The target is a bacterial DUF86 domain-containing protein.

Target sequence: MSENRLPDYLDHIQQAATDVRSFVEGMAKDDFLADKRTQQAVIMSLIVIGEAATKVMDGYVEFTQAHADVPWRSMRNMRNRMAHGYFDINLDVVWETVQEWLPALLQQLPAVRQDADDEDRNDNCERGISDDC

Starting minibinder: QKMSRFEEIKEFIKEFAREGEDGEDAILDFMMELTSFLRQEELDDEEFKEIMELLREAFSGYGGDLAYLFQLFIGYLEHRHEVKKKRKQ

In silico complex, binder last:
Amino acid sequence: MSENRLPDYLDHIQQAATDVRSFVEGMAKDDFLADKRTQQAVIMSLIVIGEAATKVMDGYVEFTQAHADVPWRSMRNMRNRMAHGYFDINLDVVWETVQEWLPALLQQLPAVRQDADDEDRNDNCERGISDDC
Amino acid sequence: QKMSRFEEIKEFIKEFAREGEDGEDAILDFMMELTSFLRQEELDDEEFKEIMELLREAFSGYGGDLAYLFQLFIGYLEHRHEVKKKRKQ
């Protein structure tokens, strides 16, 4: 397998997290609890974050170990909870996840994403071509 | 004869529908890939409606948790489209 999907999965996490921030911008909790369209969009975004995190955990174990401060397991658990709970979703918990977890994740992700690029660039740098260096 | 990127997106959805895939992981993979395609395109309202019609048709035979997941996905794509429109215009 010559294809490295790690950057793609990290992009999915970062972009879905950014979407959630955009969806809830300017909302109080009561606004969120009353807005089914926003609830659905947020829940779907959290499922995407968790699925992409699961792919990283399954396929890029050394990378997850190098970035153990990222809450990989919590993101996977979030996906499992939300994808299977269509009568059991606790919207208070969804709101708390968005308010308490998301800002820290968004703050961490750019450096994590850059590390994936740096590893990819090092692998692709041919000694004779890039620099004959 | 080369397909436009809009036609490639439609064919991607039609292929998913023809495969009759019912595994949750494969469906989430489809949703992530489709979202990536849609992020790279600036669809007008008529094009977006056409994509959504294809998606609703592709999901029409699904029930239970998969129908729930598709309902979430439809709502997500619609909300993203409206947010994207407001930021462009």

Every structure and binding outcome here comes from a computed prediction, not a measurement.

## Variant 1

Q: How is predicted binding affected by E24Y/L69Y?

A: Very negatively. In binder helix 2, position 24 loses its hydrogen bond to target H84. In helix 4, L69 lay against target M44 and I47, whereas Y69 hydrogen bonds to the backbone of target A83 and H84. Binder Y68 also loses its bond to the target M82 backbone. The starting design remains the parent sequence, on which new variants are built.

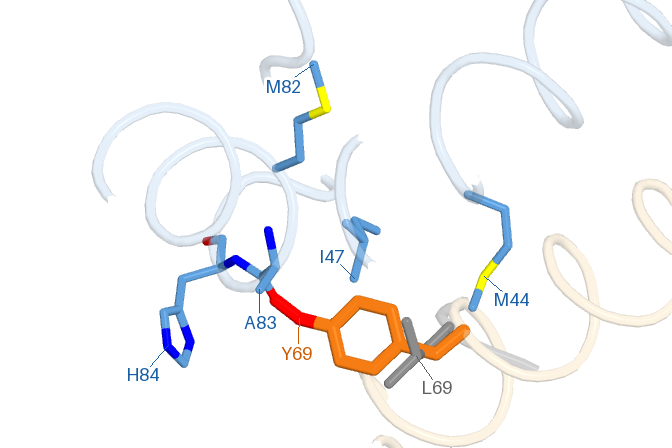
L69Y near target M44, I47, A83 and H84, with the old side chain gray, the new one orange and target residues blue. Dashes in these pictures mark polar contacts in a single prediction; some don't hold up in repeat predictions, and the text doesn't count them.

## Variant 2

Q: Does L28Q/M32L impair predicted binding?

A: Yes, severely. Binder Q28 gains a hydrogen bond to target R79 but gives up I47. Binder L32 keeps target H12 and A52 and adds Y9, while losing V48 and E51. Poorer coverage of the target's nonpolar I47 and V48 may contribute.

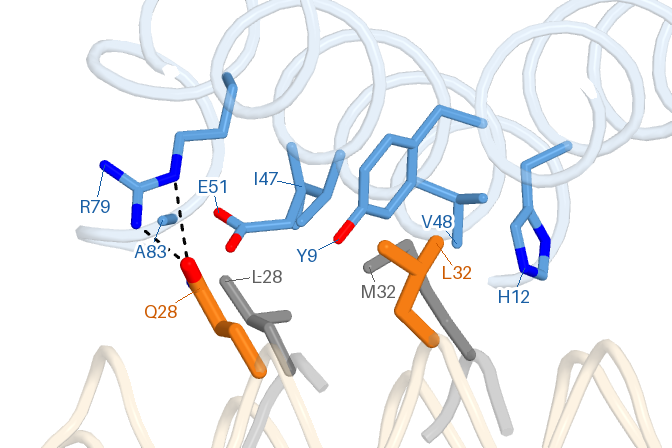
M32L and L28Q among target Y9, H12, I47, V48, E51 and R79.

## Variant 3

Q: Imagine the parent sequence with E24D/D29H/D65E/V83I. How would its predicted affinity compare?

A: It is roughly unchanged, and the substitutions are not kept. The shorter binder D24 only grazes target H84, and binder H29 touches target K55 without the former salt bridge. Binder E65 and I83 preserve contacts with target Y86 and F23, respectively. The lost polar bonds seem dispensable in this combination.

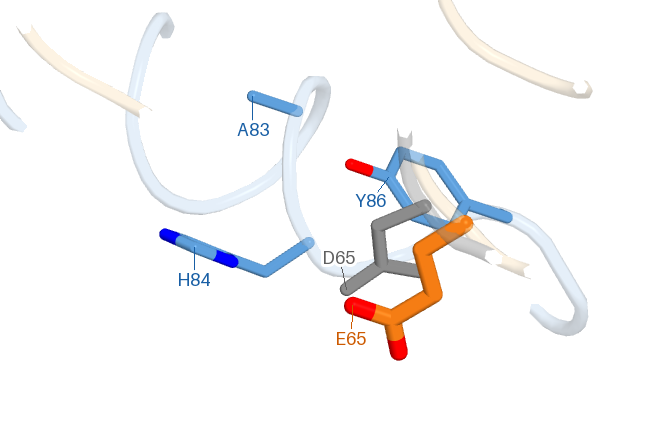
D65E beside target A83, H84 and Y86.

## Variant 4

Q: True or false: M31Q/L69R is predicted to bind less tightly than the parent sequence.

A: False; predicted binding is about equal, and the parent sequence stays. Binder Q31 largely withdraws from target M44. Binder R69 loses target I47 but keeps M44 and forms a salt bridge with E51, despite the target's positive R79 nearby. Arginine's long hydrocarbon stem may partly stand in for leucine.

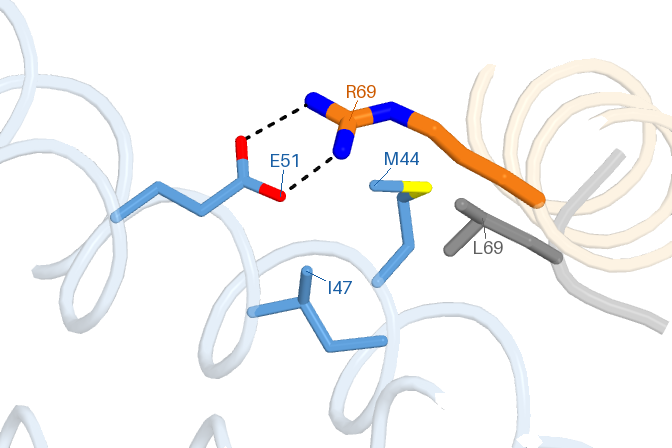
L69R with target M44, I47 and E51.

## Variant 5

Q: Could you tell me whether Y68R/L69V tends to improve or spoil predicted binding?

A: It spoils it badly. Binder Y68 bonded to the target M82 backbone and leaned on target Y86, but arginine finds no lasting partner. Binder V69 meets target A83 instead of M44 and I47. Either loss could explain the drop.

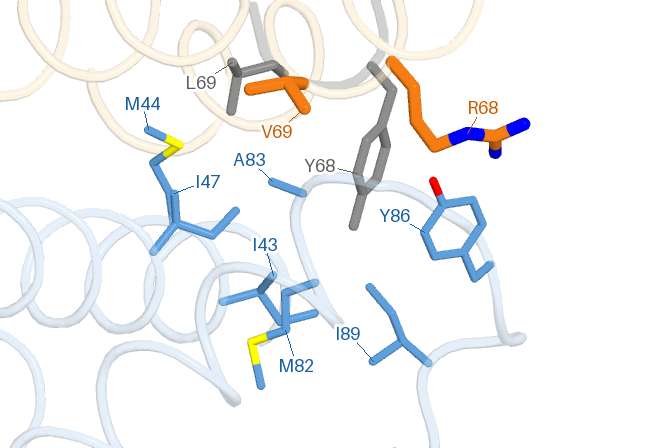
Y68R and L69V near target M44, I47, M82, A83 and Y86.

## Variant 6

Q: How is modelled binding affected by D29K/S36N/R39L/G64F?

A: Very negatively. In the parent sequence, D29 pairs with target K55 and R39 hydrogen bonds to target Q15, while S36 and loop residue G64 brush target H12 and Y86. The variant cannot be placed reliably on the target, so its contacts offer no explanation. Repulsion between binder K29 and target K55 is only a possibility.

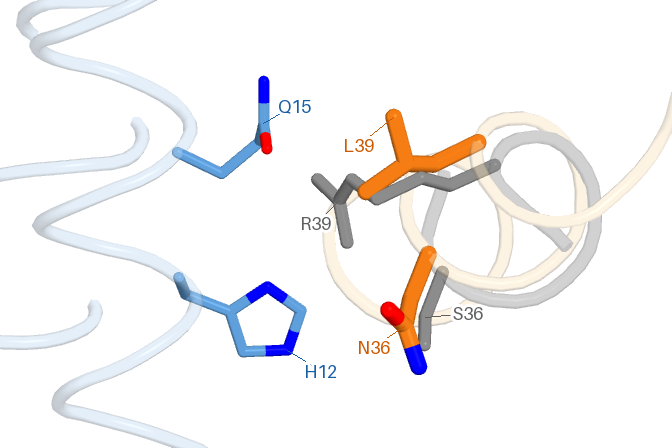
R39L and S36N with target H12 and Q15.

## Variant 7

Q: Is E24G/L28V/E33A/R80V expected to impair binding?

A: Yes, greatly. All four side chains shrink. The binder loses the hydrogen bond from E24 to target H84, the contact from L28 to target I47, and the salt bridges from E33 and R80 to target R5 and D19. These losses probably add up.

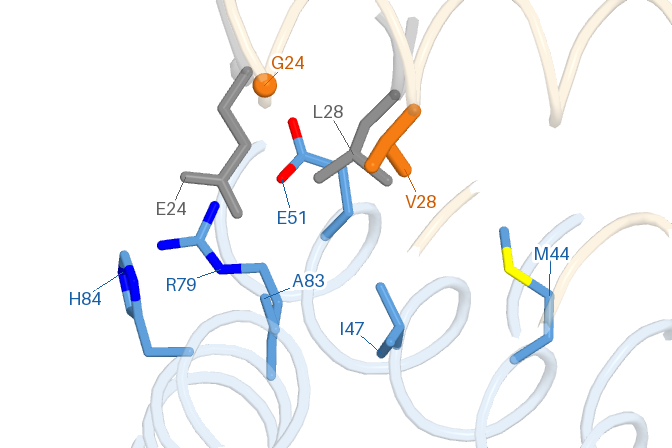
L28V and E24G near target I47, E51, R79 and H84.

## Variant 8

Q: If a variant differs from the parent sequence only by M31I/G75A, how does its computed affinity compare?

A: It is higher, and this becomes the parent sequence. Binder I31 retains the contact with target M44. Binder G75 had no stable partner, whereas alanine's methyl group rests on target Q40 and A41. Nearby, binder E78 gains a salt bridge to target R37, although helix 2 loses contacts with target I47 and V48. Alanine may fill a small gap and steady helix 4, but neither substitution is tested alone.

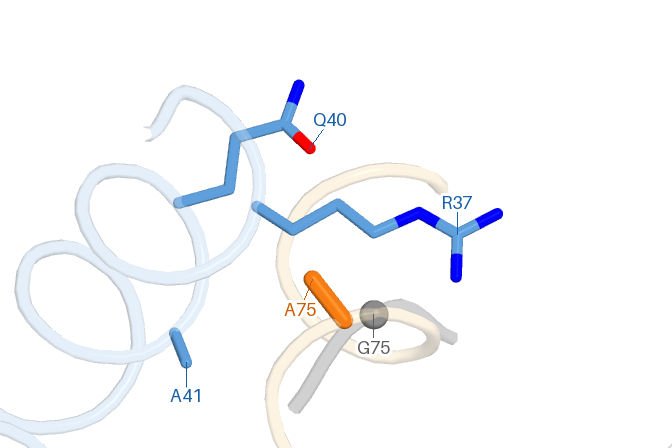
G75A beside target R37, Q40 and A41.

## Variant 9

Q: True or false: E24L/S36G/Y76F/H79V has weaker predicted binding than the parent sequence.

A: False; it is predicted to bind more tightly, and all four substitutions carry forward. Binder L24 trades polar bonds with target R79 and H84 for contact with A83, while binder position 36 still only skims target H12. Binder F76 and V79 give up hydrogen bonds to target D19 and T38 but remain against F23 and A41. Binder D65 gains bonds to target H84 and the G85 backbone. Nonpolar side chains may suit the target's F23 patch, though the credit cannot be divided.

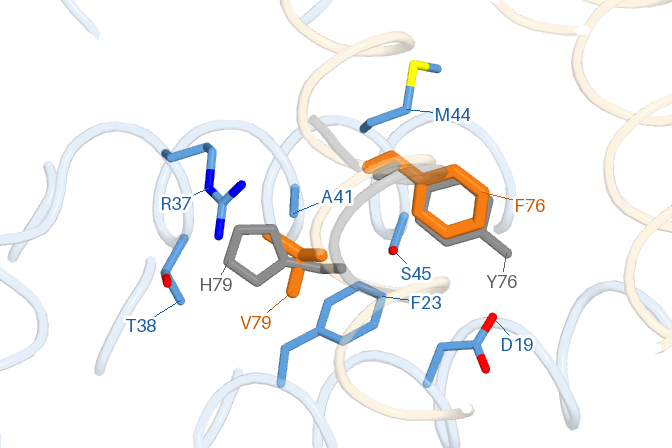
Y76F and H79V among target D19, F23, R37, T38, A41 and M44.

## Variant 10

Q: Does Y68Q/L72D tend to improve or spoil modelled binding?

A: It tends to spoil it. Binder Q68 loses tyrosine's hold on target M82 through G85. Binder D72 hydrogen bonds to target Q40 but loses I43 and puts a charge against nonpolar M44, which is probably costly. Binder D65 also lets go of target H84.

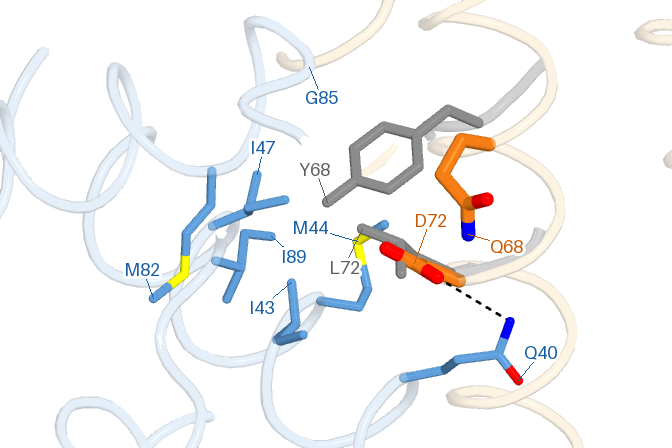
L72D and Y68Q near target Q40, I43, M44, M82 and G85.

## Variant 11

Q: How is predicted binding affected by D29A/M32A/R39Y/D65E?

A: It isn't, really, so the parent sequence stays. The alanines give up the salt bridge to target K55 and contacts with target Y9, H12 and A52. Binder Y39 spreads over target H12, Q15 and A16, with a hydrogen bond to D19 replacing a salt bridge. Binder E65 still bonds to target H84. Gains and losses may cancel.

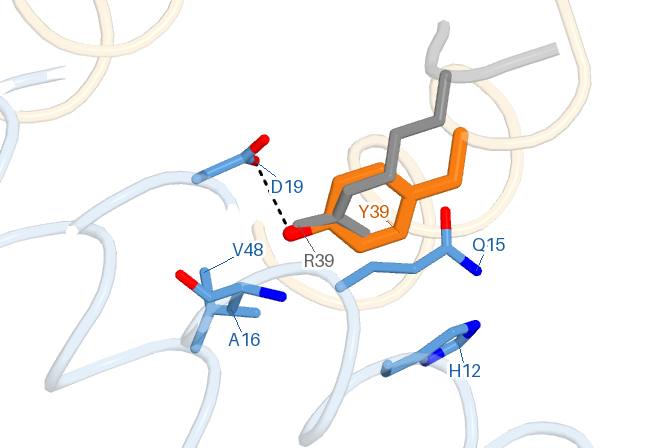
R39Y with target H12, Q15, A16 and D19.

## Variant 12

Q: Does A75K/R80I impair computed binding?

A: Yes, it does. Binder I80 stays on target F23 but cannot keep arginine's salt bridge to target D19. Binder K75 keeps target Q40 but loses R37, and binder E78 loses its bridge to that same arginine. An added positive charge may be unwelcome there.

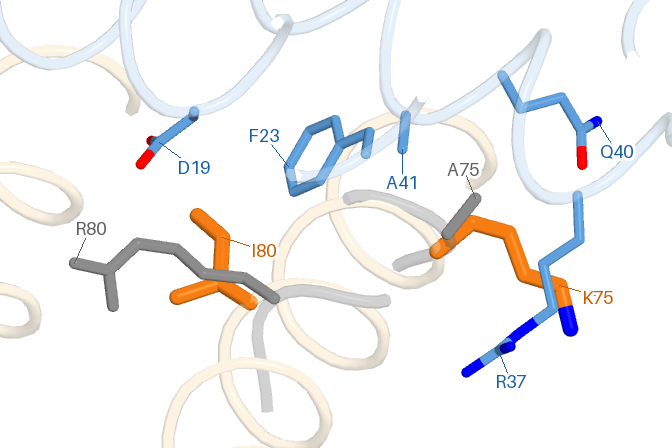
A75K and R80I near target D19, F23, R37 and Q40.

## Variant 13

Q: Picture the parent sequence with Y68R/A75K/E82Y/R87A. How would its expected affinity compare?

A: It is much lower. Binder R68 lies against target Y86 and F87, without tyrosine's bond to the M82 backbone, and binder D65 loses its hydrogen bonds too. Target R37 loses its contact with binder position 75 and its salt bridges to binder E78 and E82. Binder R87 was hardly engaged, so its replacement probably matters less.

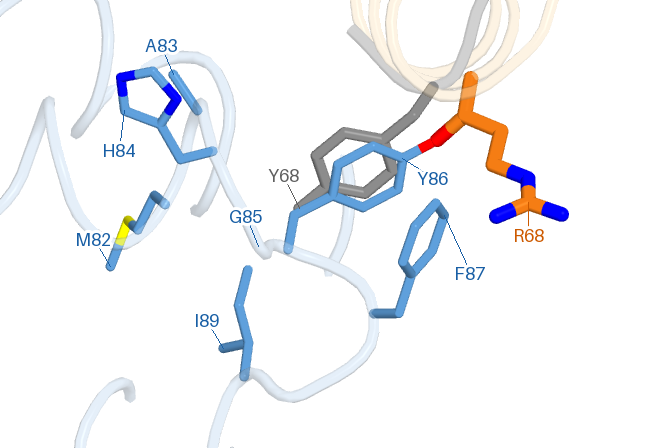
Y68R beside target M82 through F87.

## Variant 14

Q: True or false: I31V/A75G/F76L/R87D is modelled to bind less tightly than the parent sequence.

A: False; modelled binding is similar, and the variant is not adopted. Binder V31 still meets target M44, and binder L76 still covers target F23, A41 and M44, so a ring seems optional at 76. Binder G75 makes only faint contact and D87 has no lasting partner. The tolerated return to glycine cautions against crediting A75 alone for variant 8.

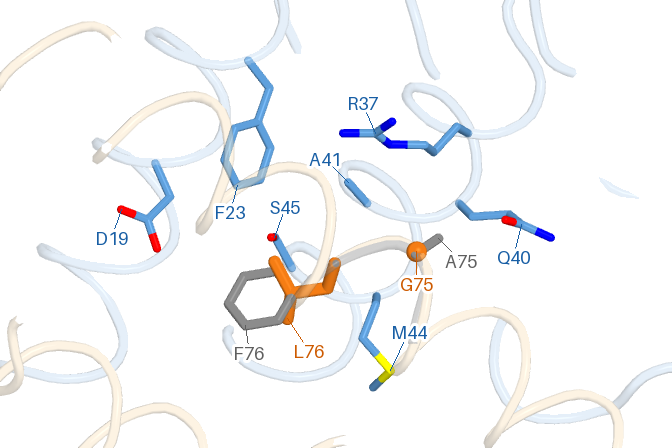
F76L and A75G among target F23, R37, Q40, A41 and M44.

## Variant 15

Q: Would you say L28F/M32Q/L69T/E78D improves or spoils predicted binding?

A: It spoils it. Binder F28 reaches target M44 and I47, and binder T69 keeps M44. However, binder Q32 retains only target H12, and binder D78 touches target R37 without a salt bridge. The bridges from binder D29 and E33 to target K55 and R5 also vanish, suggesting that helix 2 sits less well.

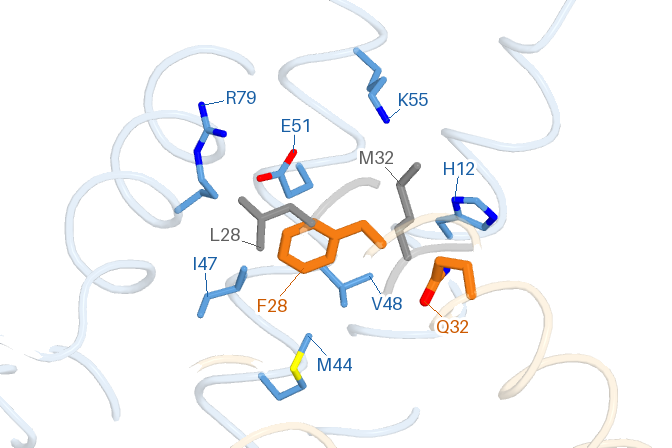
M32Q and L28F near target H12, M44, I47, E51 and K55.

## Variant 16

Q: How is computed binding affected by L69F/F76G?

A: Negatively. With no side chain, binder G76 scarcely reaches target F23, A41 and M44. Binder F69 leaves target M44 for I47 and A83, and binder D65 loses its bonds to the target loop. Uncovering the nonpolar surface around target M44 is a likely cost.

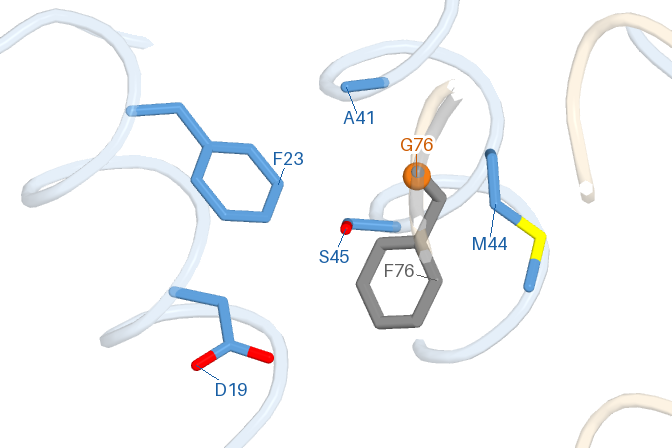
F76G with target F23, A41 and M44.

## Variant 17

Q: Is D29E/D65H predicted to impair binding?

A: No; predicted binding is about the same, and the parent sequence stays. Binder E29 preserves the salt bridge to target K55. Binder H65 loses aspartate's hydrogen bonds to target H84 and G85, which suggests that losing them does not by itself explain the drops in other variants.

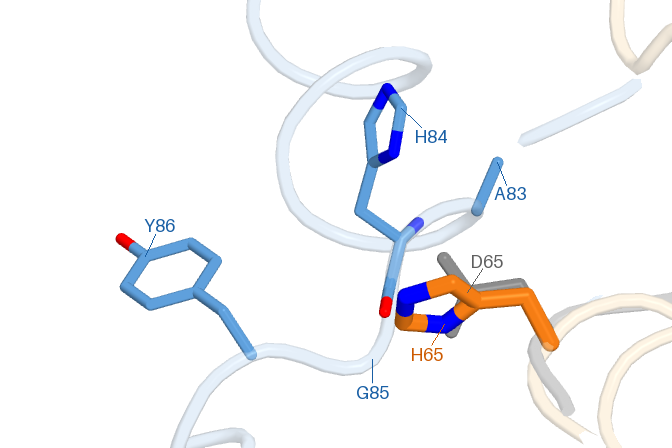
D65H beside target H84, G85 and Y86.

## Variant 18

Q: Suppose the parent sequence acquires L24I/L69Q/L72V/E78P. How would its predicted affinity compare?

A: It is far lower. Binder I24 only brushes target A83, binder Q69 moves from target M44 to A83, and the shorter binder V72 loses target Q40 and I43. Binder P78 removes a salt bridge to target R37 and, lacking a backbone NH, may also distort helix 4.

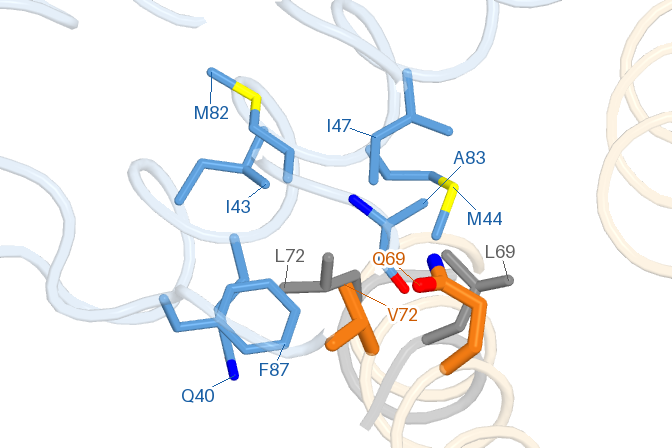
L72V and L69Q near target Q40, I43, M44 and A83.

## What the target favors

The best design is variant 9, which carries E24L/M31I/S36G/G75A/Y76F/H79V and is predicted to bind far better than the start.

Final sequence: QKMSRFEEIKEFIKEFAREGEDGLDAILDFIMELTGFLRQEELDDEEFKEIMELLREAFSGYGGDLAYLFQLFIAFLEVRHEVKKKRKQ

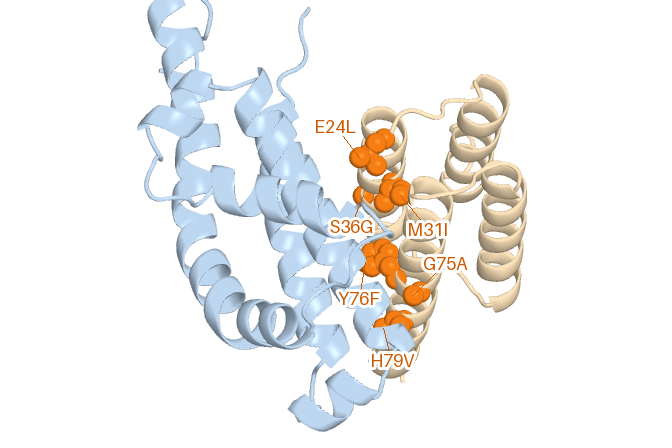
The final complex, with the target pale blue, the binder pale orange and side chains that differ from the start as orange spheres.

The predictions favor a largely nonpolar binder face, with I31, L69, L72, F73 and F76 around target M44, and F76 and V79 over target F23 and A41. Leucine is tolerated at binder position 76, as are glutamine at 31 and arginine at 69 together. Every variant that moves binder position 69 off target M44 fares worse. So does every variant replacing binder L28, L72 or Y68, the last of which bonds to the target M82 backbone.

Around this core, the predictions favor a small binder residue at 75, glutamate at 78 facing target R37, and arginine at 80 facing target D19. Binder positions 29 and 65 appear more forgiving. Because substitutions always come in groups, these preferences are inferences. They argue against a binder with arginine or glutamine at 68, aspartate or valine at 72, lysine at 75, glycine at 76 or proline at 78.